The target is an amino acid adenylation domain-containing protein from Paenibacillus, possibly one domain of it: DGSIEYLGRIDHQVKIRGYRIELGEVEAQLLTVDGIQKAVVTAWENEDGHKDLCAYIVASESMSLPELRNALQPKLPDYMIPTYVVQLDRFP

The starting binder is a nanobody: QVQLQESGGGLVQAGGSLRLSCAASGNIDHNYIVGWYRQAPGKEREFVAGIHGRIVIYADSVKGRFTISRDNAKNTVYLQMNSLKPEDTAVYYCAAYDPLTGKYYWGQGTQVTVSS

Backbone model:
């Protein structure tokens, strides 16, 4: 398993498309999803210069983005659901 | 296209240190996710450390001993390995992921051997 450290930030709040998002809340909800053992969420700047949420996970099974979004939809507003997911323990 | 070249491996006594480098031949900007993986003989490849922008992530087994960092000017990612243990012995691979294209890139690996 991995533990998670942030560099350059003290808090876990970001602004994405006008919303103020607590990254820790997204991380906490990810950890309630069956199979997810570790989760880190950050803002990721795409090619347009806009920011999206990216989740880094360690999970017991492969986890697709649609599966993750389905699990999070009842728990989080749509704007807090990660746009990207990277499963670190299963790099292809 | 991105090509990755690891260097810095070698033989070191337990408790020692090594610094691995992963030099990229193509442009890897702050949007790429770059990581270190390792594979010991007879074992599956496992995640060691990763970096994306300012975010760093470590496997529990290396937390507090290893530090990942990036020098964008040199297009290079480093893994500083301190307090090395025999169980850190493995081939270490650098990998990069471009989230815009979905492509993964792997280096050839560098051997790290920690003697007791």

The site is mostly strand, with the target's Trp44, Tyr56 and Val86 on strands and its Leu88, Phe91 and Pro92 in loops. The binder's CDR1, CDR2 and CDR3 all reach Trp44, while its framework and CDR3 gather around Phe91. Numbering runs sequentially along each chain, without an antibody scheme. Every structure and binding change here is computed, and none is confirmed by measurement. Each variant is built on the working design, the best so far, and compared with it.

Does the Ile57→Arg variant hold on to the target more tightly? Seemingly not; its predicted grip loosens. In CDR2, Ile57 rests against the target's Tyr56 and Leu88, whereas the arginine variant finds no reliable placement. A long, charged side chain probably sits poorly between an aromatic ring and a leucine.

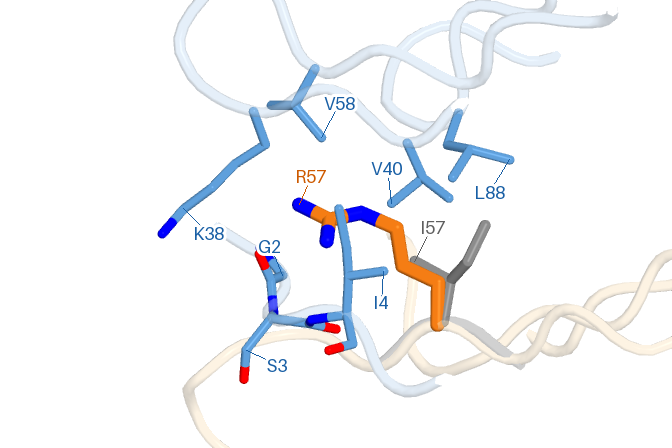
Ile57→Arg overlaid on the earlier pose near the target's Ile4, Val40 and Leu88, with the old side chain gray, the new one orange and target residues blue. In every panel, a dashed line is a polar contact in that particular model; the text counts only contacts that most of the models share.

What does Ile55→Ser/Ile57→Met do to affinity? It lowers it, by prediction. These CDR2 isoleucines cover the target's Tyr6 and Thr42, and Tyr56 and Leu88, respectively. Serine offers less nonpolar surface and methionine is more flexible, so either could be responsible, and the variant's pose is too uncertain to say more.

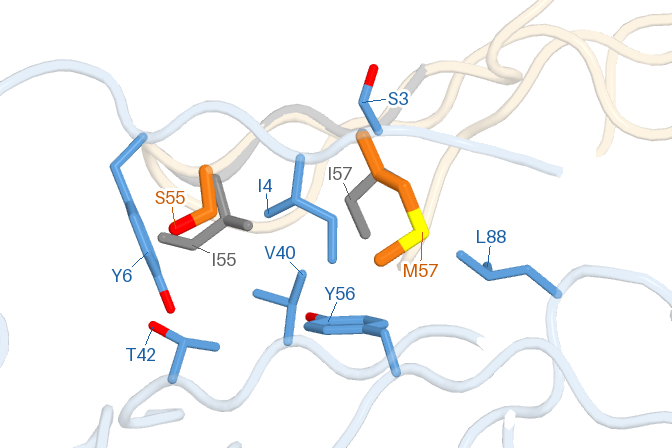
Ile55→Ser/Ile57→Met overlaid on the earlier pose, with the target's Tyr6, Thr42, Tyr56 and Leu88.

Would Pro99→Trp be a step backward? No, in the model it is more like standing still. Pro99, in CDR3, touches the target's Trp44, and tryptophan extends that contact to Cys54 and Tyr84. Elsewhere, the binder's His30 meets Trp44, its Ile57 meets Ile4, and its Lys63 forms a salt bridge with Glu5. These additions bring no clear gain, for reasons the contacts do not reveal, and proline stays.

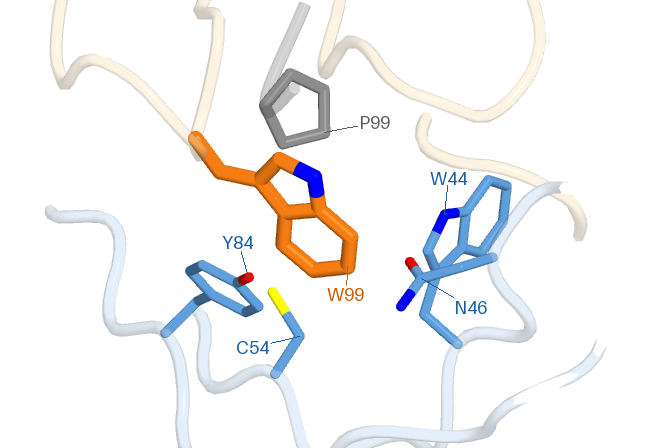
Pro99→Trp beside the target's Trp44, Cys54 and Tyr84.

Does the Asn31→Met variant bind less well than the working design? Yes, less well, the prediction says. Asn31, in CDR1, lies against the target's Trp44 and hydrogen-bonds to the backbone of Glu45. With methionine, no dependable pose emerges. The longer side chain may be hard to fit into this spot.

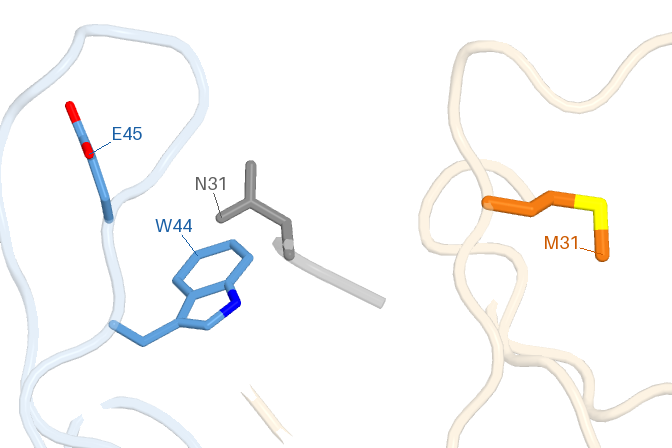
Asn31→Met overlaid on the earlier pose, next to the target's Trp44 and Glu45.

Does His52→Phe tighten the binder's hold? Apparently not; the modelled hold weakens. This CDR2 histidine both presses against and hydrogen-bonds to the target's Trp44 and Tyr56. Phenylalanine keeps a ring but has no nitrogens to make those bonds, and its variant cannot be placed with confidence. The polar half of histidine's job likely matters.

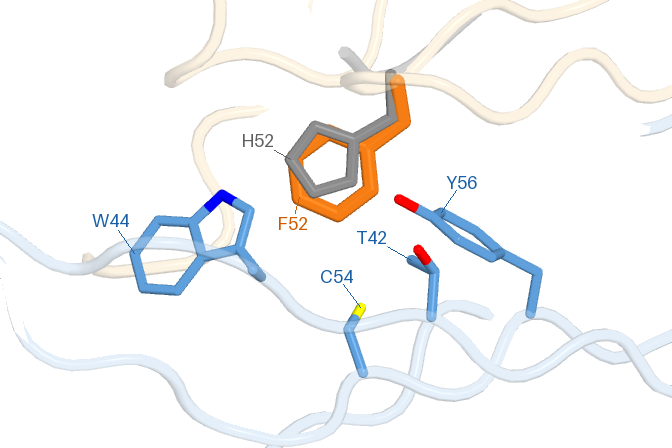
His52→Phe overlaid on the earlier pose, with the target's Trp44 and Tyr56.

What happens to affinity with Leu100→Glu? It is predicted to stay about the same. Leu100, in CDR3, leans on the target's Glu47, which the new glutamate only grazes, while the binder's His30 gains contact with Trp44. The leucine's contact seems to count for little in this pose. With nothing gained, the working design keeps it.

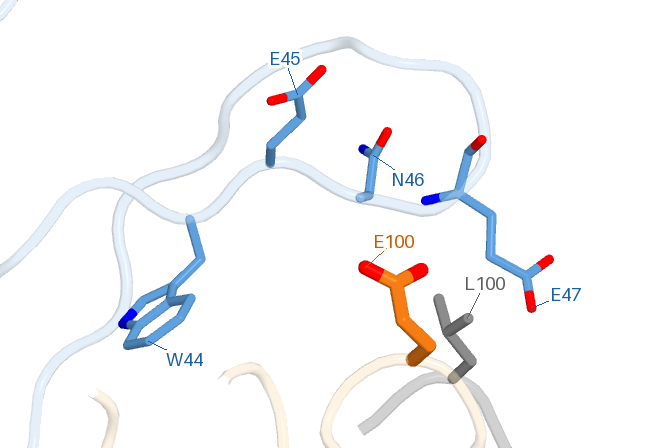
Leu100→Glu near the target's Trp44 and Glu47.

Would His52→Leu/Arg54→Asp/Ile57→Val set the binder back? Yes, computed binding worsens. Within CDR2, leucine cannot make His52's hydrogen bonds to the target's Trp44 and Tyr56, and valine shortens the side chain facing Tyr56 and Leu88. Aspartate reverses the charge of Arg54, which has no steady target contact. No trustworthy pose results, and blame cannot be divided, though the loss of His52 echoes the phenylalanine variant.

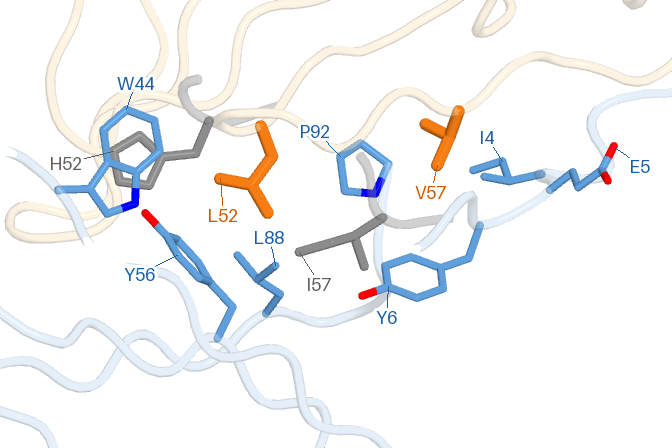
His52→Leu and Ile57→Val with the target's Trp44, Tyr56 and Leu88.

Is His30→Gly/Ile55→Leu/Pro99→Ile a weaker binder than the working design? No, it is predicted to bind better, and all three substitutions are carried forward. In CDR1, His30 only brushes the target's Glu45, whereas glycine hydrogen-bonds to Trp44 through its backbone. Leu55 trades the target's Tyr6 and Thr42 for Val40 and Tyr56, and Ile99 adds Tyr84 to proline's contact with Trp44.

The neighbors shift too. The binder's Val56 forms a backbone-to-backbone hydrogen bond with the target's Leu7, its Tyr58 touches that same leucine, and its Leu100 reaches Tyr84. The loops may be seating better as a group, and no single substitution can claim the gain.

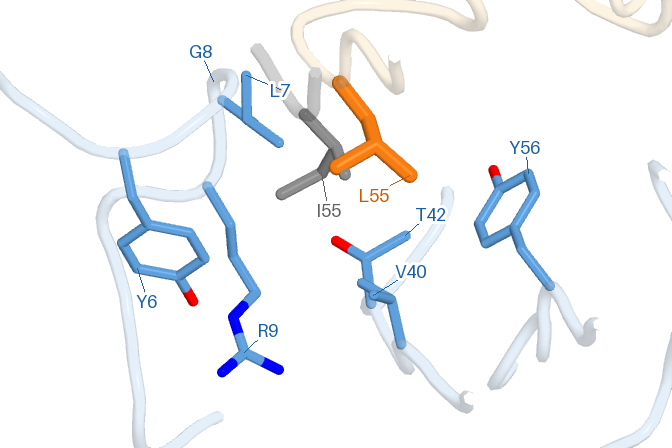
Ile55→Leu among the target's Tyr6, Val40, Thr42 and Tyr56.

Does the Asn31→Ser variant grip more tightly? Seemingly yes, in the model, and it becomes the working design. By now Asn31 only lies against the target's Trp44, without its earlier hydrogen bond, and serine keeps that contact. The binder's Asp60 also gains a backbone-to-backbone hydrogen bond with the target's Ser3. Taken with the methionine result, this suggests that a small side chain suits position 31.

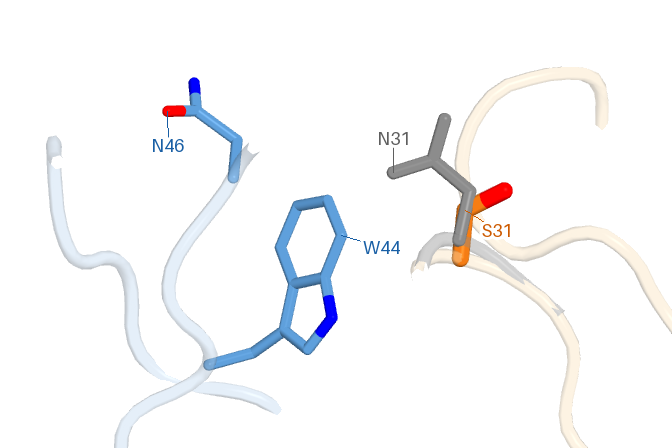
Asn31→Ser beside the target's Trp44 and Asn46.

What does Ile57→Leu/Tyr104→Trp do to affinity? It raises the predicted affinity, and both substitutions stay. Leu57 keeps the target's Tyr56 and Leu88 while exchanging Ile4 for Val40. In CDR3, Trp104 meets the same Phe91 and Pro92 as tyrosine, with a broader ring, and the binder's framework Tyr37 now rests on the target's Leu88. Closer nonpolar fit at either position could explain the improvement.

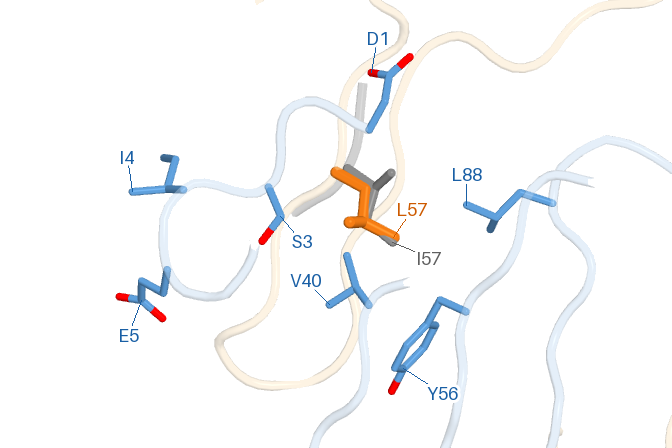
Ile57→Leu with the target's Ile4, Val40, Tyr56 and Leu88.

Would Ile33→Phe be a step backward? No, it is a predicted step forward, and the working design adopts it. Ile33, in CDR1, touches the target's Tyr56 and Val86; phenylalanine keeps both and reaches Leu88 as well. The larger ring plausibly fills this hydrophobic patch more completely. The binder's Asp60 also no longer sits near the like charge of the target's Asp1, which may help.

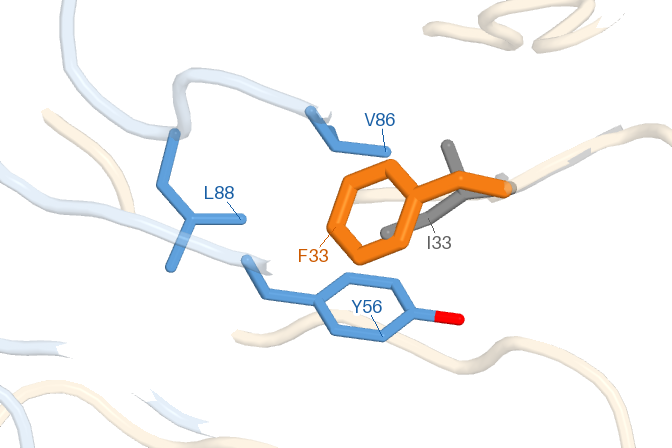
Ile33→Phe against the target's Tyr56, Val86 and Leu88.

Does the Leu57→Glu/Tyr58→Val variant bind less well? Yes, far less well by prediction. In the working design, Leu57 nestles among the target's Tyr6, Val40, Tyr56 and Leu88, while its CDR2 neighbor Tyr58 just skims Ile4, Glu5 and Leu7. The variant has no convincing pose. Burying a charge at 57 is the likelier problem, as with arginine, though the valine may contribute.

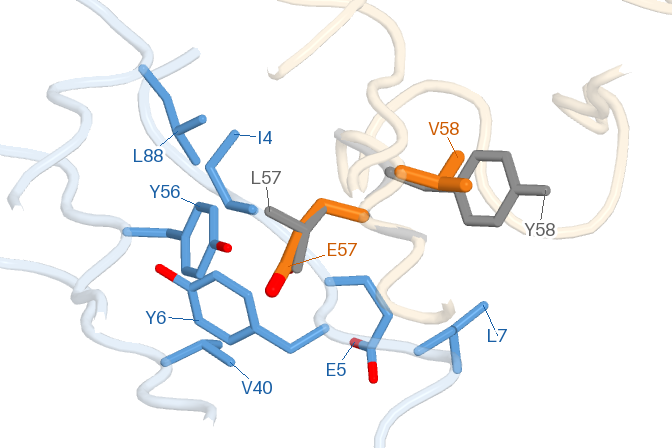
Leu57→Glu/Tyr58→Val overlaid on the earlier pose, with the target's Tyr6, Leu7, Val40, Tyr56 and Leu88.

Does Ser31→Asp/Ile99→Val give a firmer hold? It seems not; the computed grip slackens. Asp31 still touches the target's Trp44 but brings a negative charge close to Glu47. Ile99 now spans the target's Trp44, Cys54 and Tyr84, and the shorter valine retains only Tyr84. The binder's framework Arg45 also loses the target's Phe91. Repulsion and thinner packing are both plausible costs, and this variant cannot separate them.

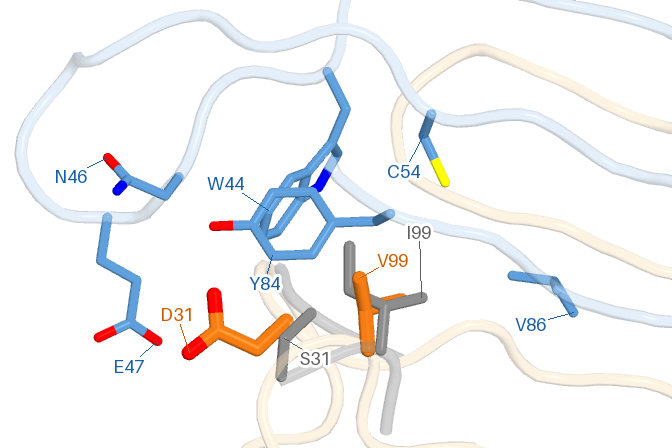
Ser31→Asp/Ile99→Val near the target's Trp44, Glu47, Cys54 and Tyr84.

How does Gly30→Ala affect affinity? It leaves it essentially unchanged in the model. Alanine makes the same backbone hydrogen bond to the target's Trp44, although the binder's Asp29 now lies near the like-charged Glu47. A bond made by the main chain can evidently tolerate an added methyl group here. Glycine remains in the working design.

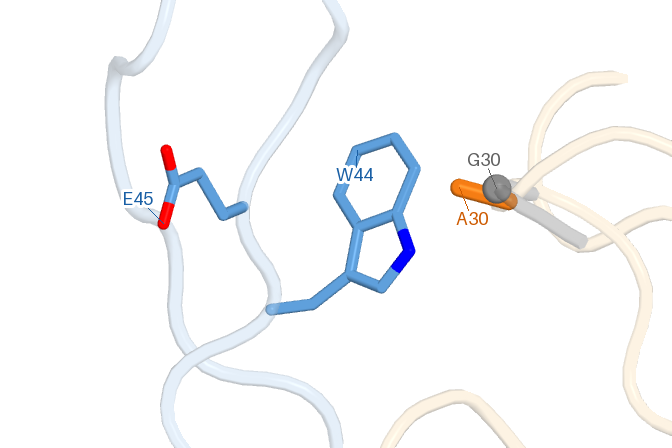
Gly30→Ala beside the target's Trp44 and Glu45.

Would Ile99→Met cost the binder ground? Yes, predicted binding worsens. Methionine keeps the target's Cys54 and Tyr84 and adds Val86, which the binder's Trp104 also reaches, but it lets go of Trp44. Valine gives up that contact too, so touching Trp44 may be part of what this position needs. Methionine's flexibility could be a further cost.

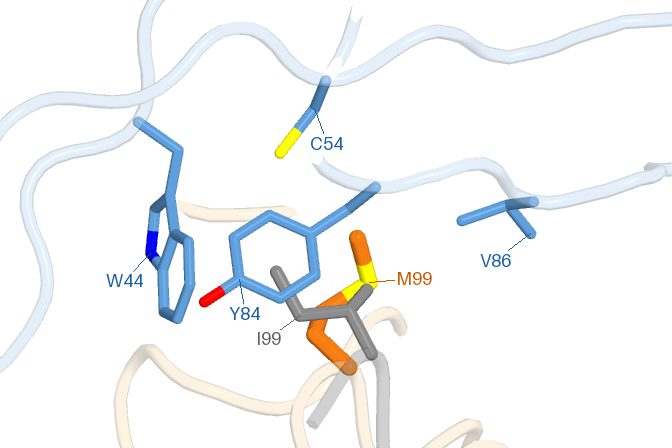
Ile99→Met among the target's Trp44, Cys54, Tyr84 and Val86.

Does Leu57→Ile/Tyr58→Phe/Ile99→Pro bind less well than the working design? Yes, and the predicted loss is large. Ile57 keeps the target's Tyr56 and Leu88 but gives up Tyr6 and Val40 for Ile4. Phe58 settles against the target's Leu7, which tyrosine only skims, and Pro99 holds Trp44 and Tyr84 but loses Cys54. New contacts from the binder's Asp60 to Gly2 and its Trp104 to Val86 do not compensate.

Two of these substitutions restore starting residues, which suggests that the precise shape at 57, 99 or both matters. The phenylalanine's share is unknown, and the contacts alone hardly account for so steep a drop.

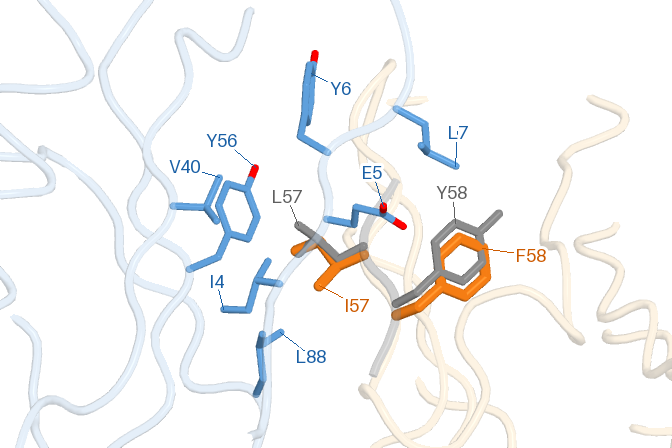
Leu57→Ile and Tyr58→Phe with the target's Ile4, Tyr6, Leu7, Val40, Tyr56 and Leu88.

Does the Leu55→Phe/Leu100→Val variant hold on more tightly? Seemingly not; its modelled grip loosens. Phe55 adds the target's Thr42 to leucine's contacts with Val40 and Tyr56, but the binder's Leu57 loses Val40, perhaps crowded out by the ring. Leu100 by now covers the target's Trp44 and Tyr84, whereas valine scarcely reaches Tyr84. Either change could be the cost, and both leucines stay.

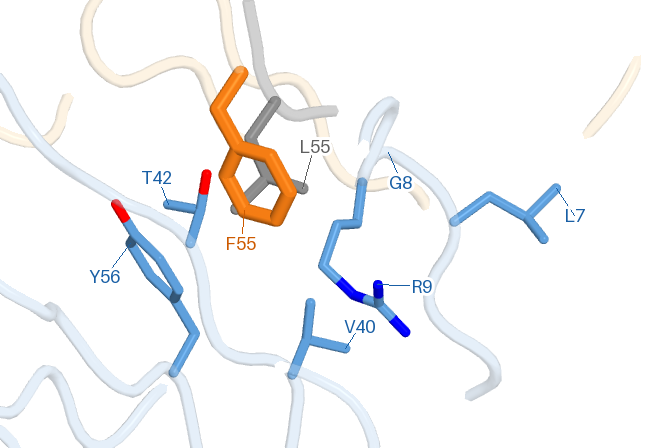
Leu55→Phe beside the target's Val40, Thr42 and Tyr56.

The best design overall carries His30→Gly/Asn31→Ser/Ile33→Phe/Ile55→Leu/Ile57→Leu/Pro99→Ile/Tyr104→Trp. It is predicted to bind far better than the start, with a confidently modelled interface.

Its sequence is: QVQLQESGGGLVQAGGSLRLSCAASGNIDGSYFVGWYRQAPGKEREFVAGIHGRLVLYADSVKGRFTISRDNAKNTVYLQMNSLKPEDTAVYYCAAYDILTGKWYWGQGTQVTVSS

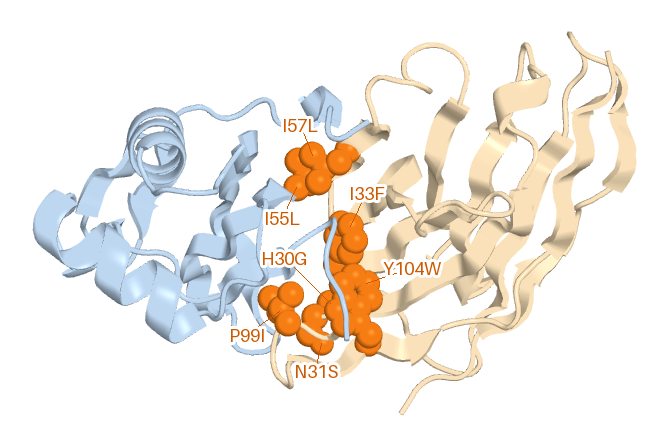
The whole final complex, with the target pale blue, the binder pale orange and side chains that differ from the start as orange spheres.

So what does this target want from a binder? The predictions favor close, largely nonpolar packing over three patches. Around the target's Val40, Tyr56, Val86 and Leu88, they favor phenylalanine at binder position 33, a gain shown on its own, and leucines at 55 and 57, which arrive alongside other substitutions. The binder's His52 links this patch to the next, with a ring that can hydrogen-bond to both Tyr56 and Trp44.

Around the target's Trp44, they favor glycine or alanine at binder position 30 for the backbone hydrogen bond, and a small, neutral serine at 31. Isoleucine at 99 spans Trp44, Cys54 and Tyr84, with Leu100 alongside. At the target's Phe91 and Pro92, the favored design places Trp104, while its framework Tyr37, Arg45, Phe47 and Trp106 cover Leu88 and Phe91 between them.

The predictions argue against a charge at binder position 57, a purely nonpolar residue at 52, and methionine at 31 or 99. Less certainly, since the evidence comes from combined substitutions, they disfavor an acid at 31 near the target's Glu47, shorter side chains at 99 and 100, and serine or phenylalanine at 55. Added bulk and added contacts are not enough in themselves: the favored side chains appear to be those whose shape matches the patch they face.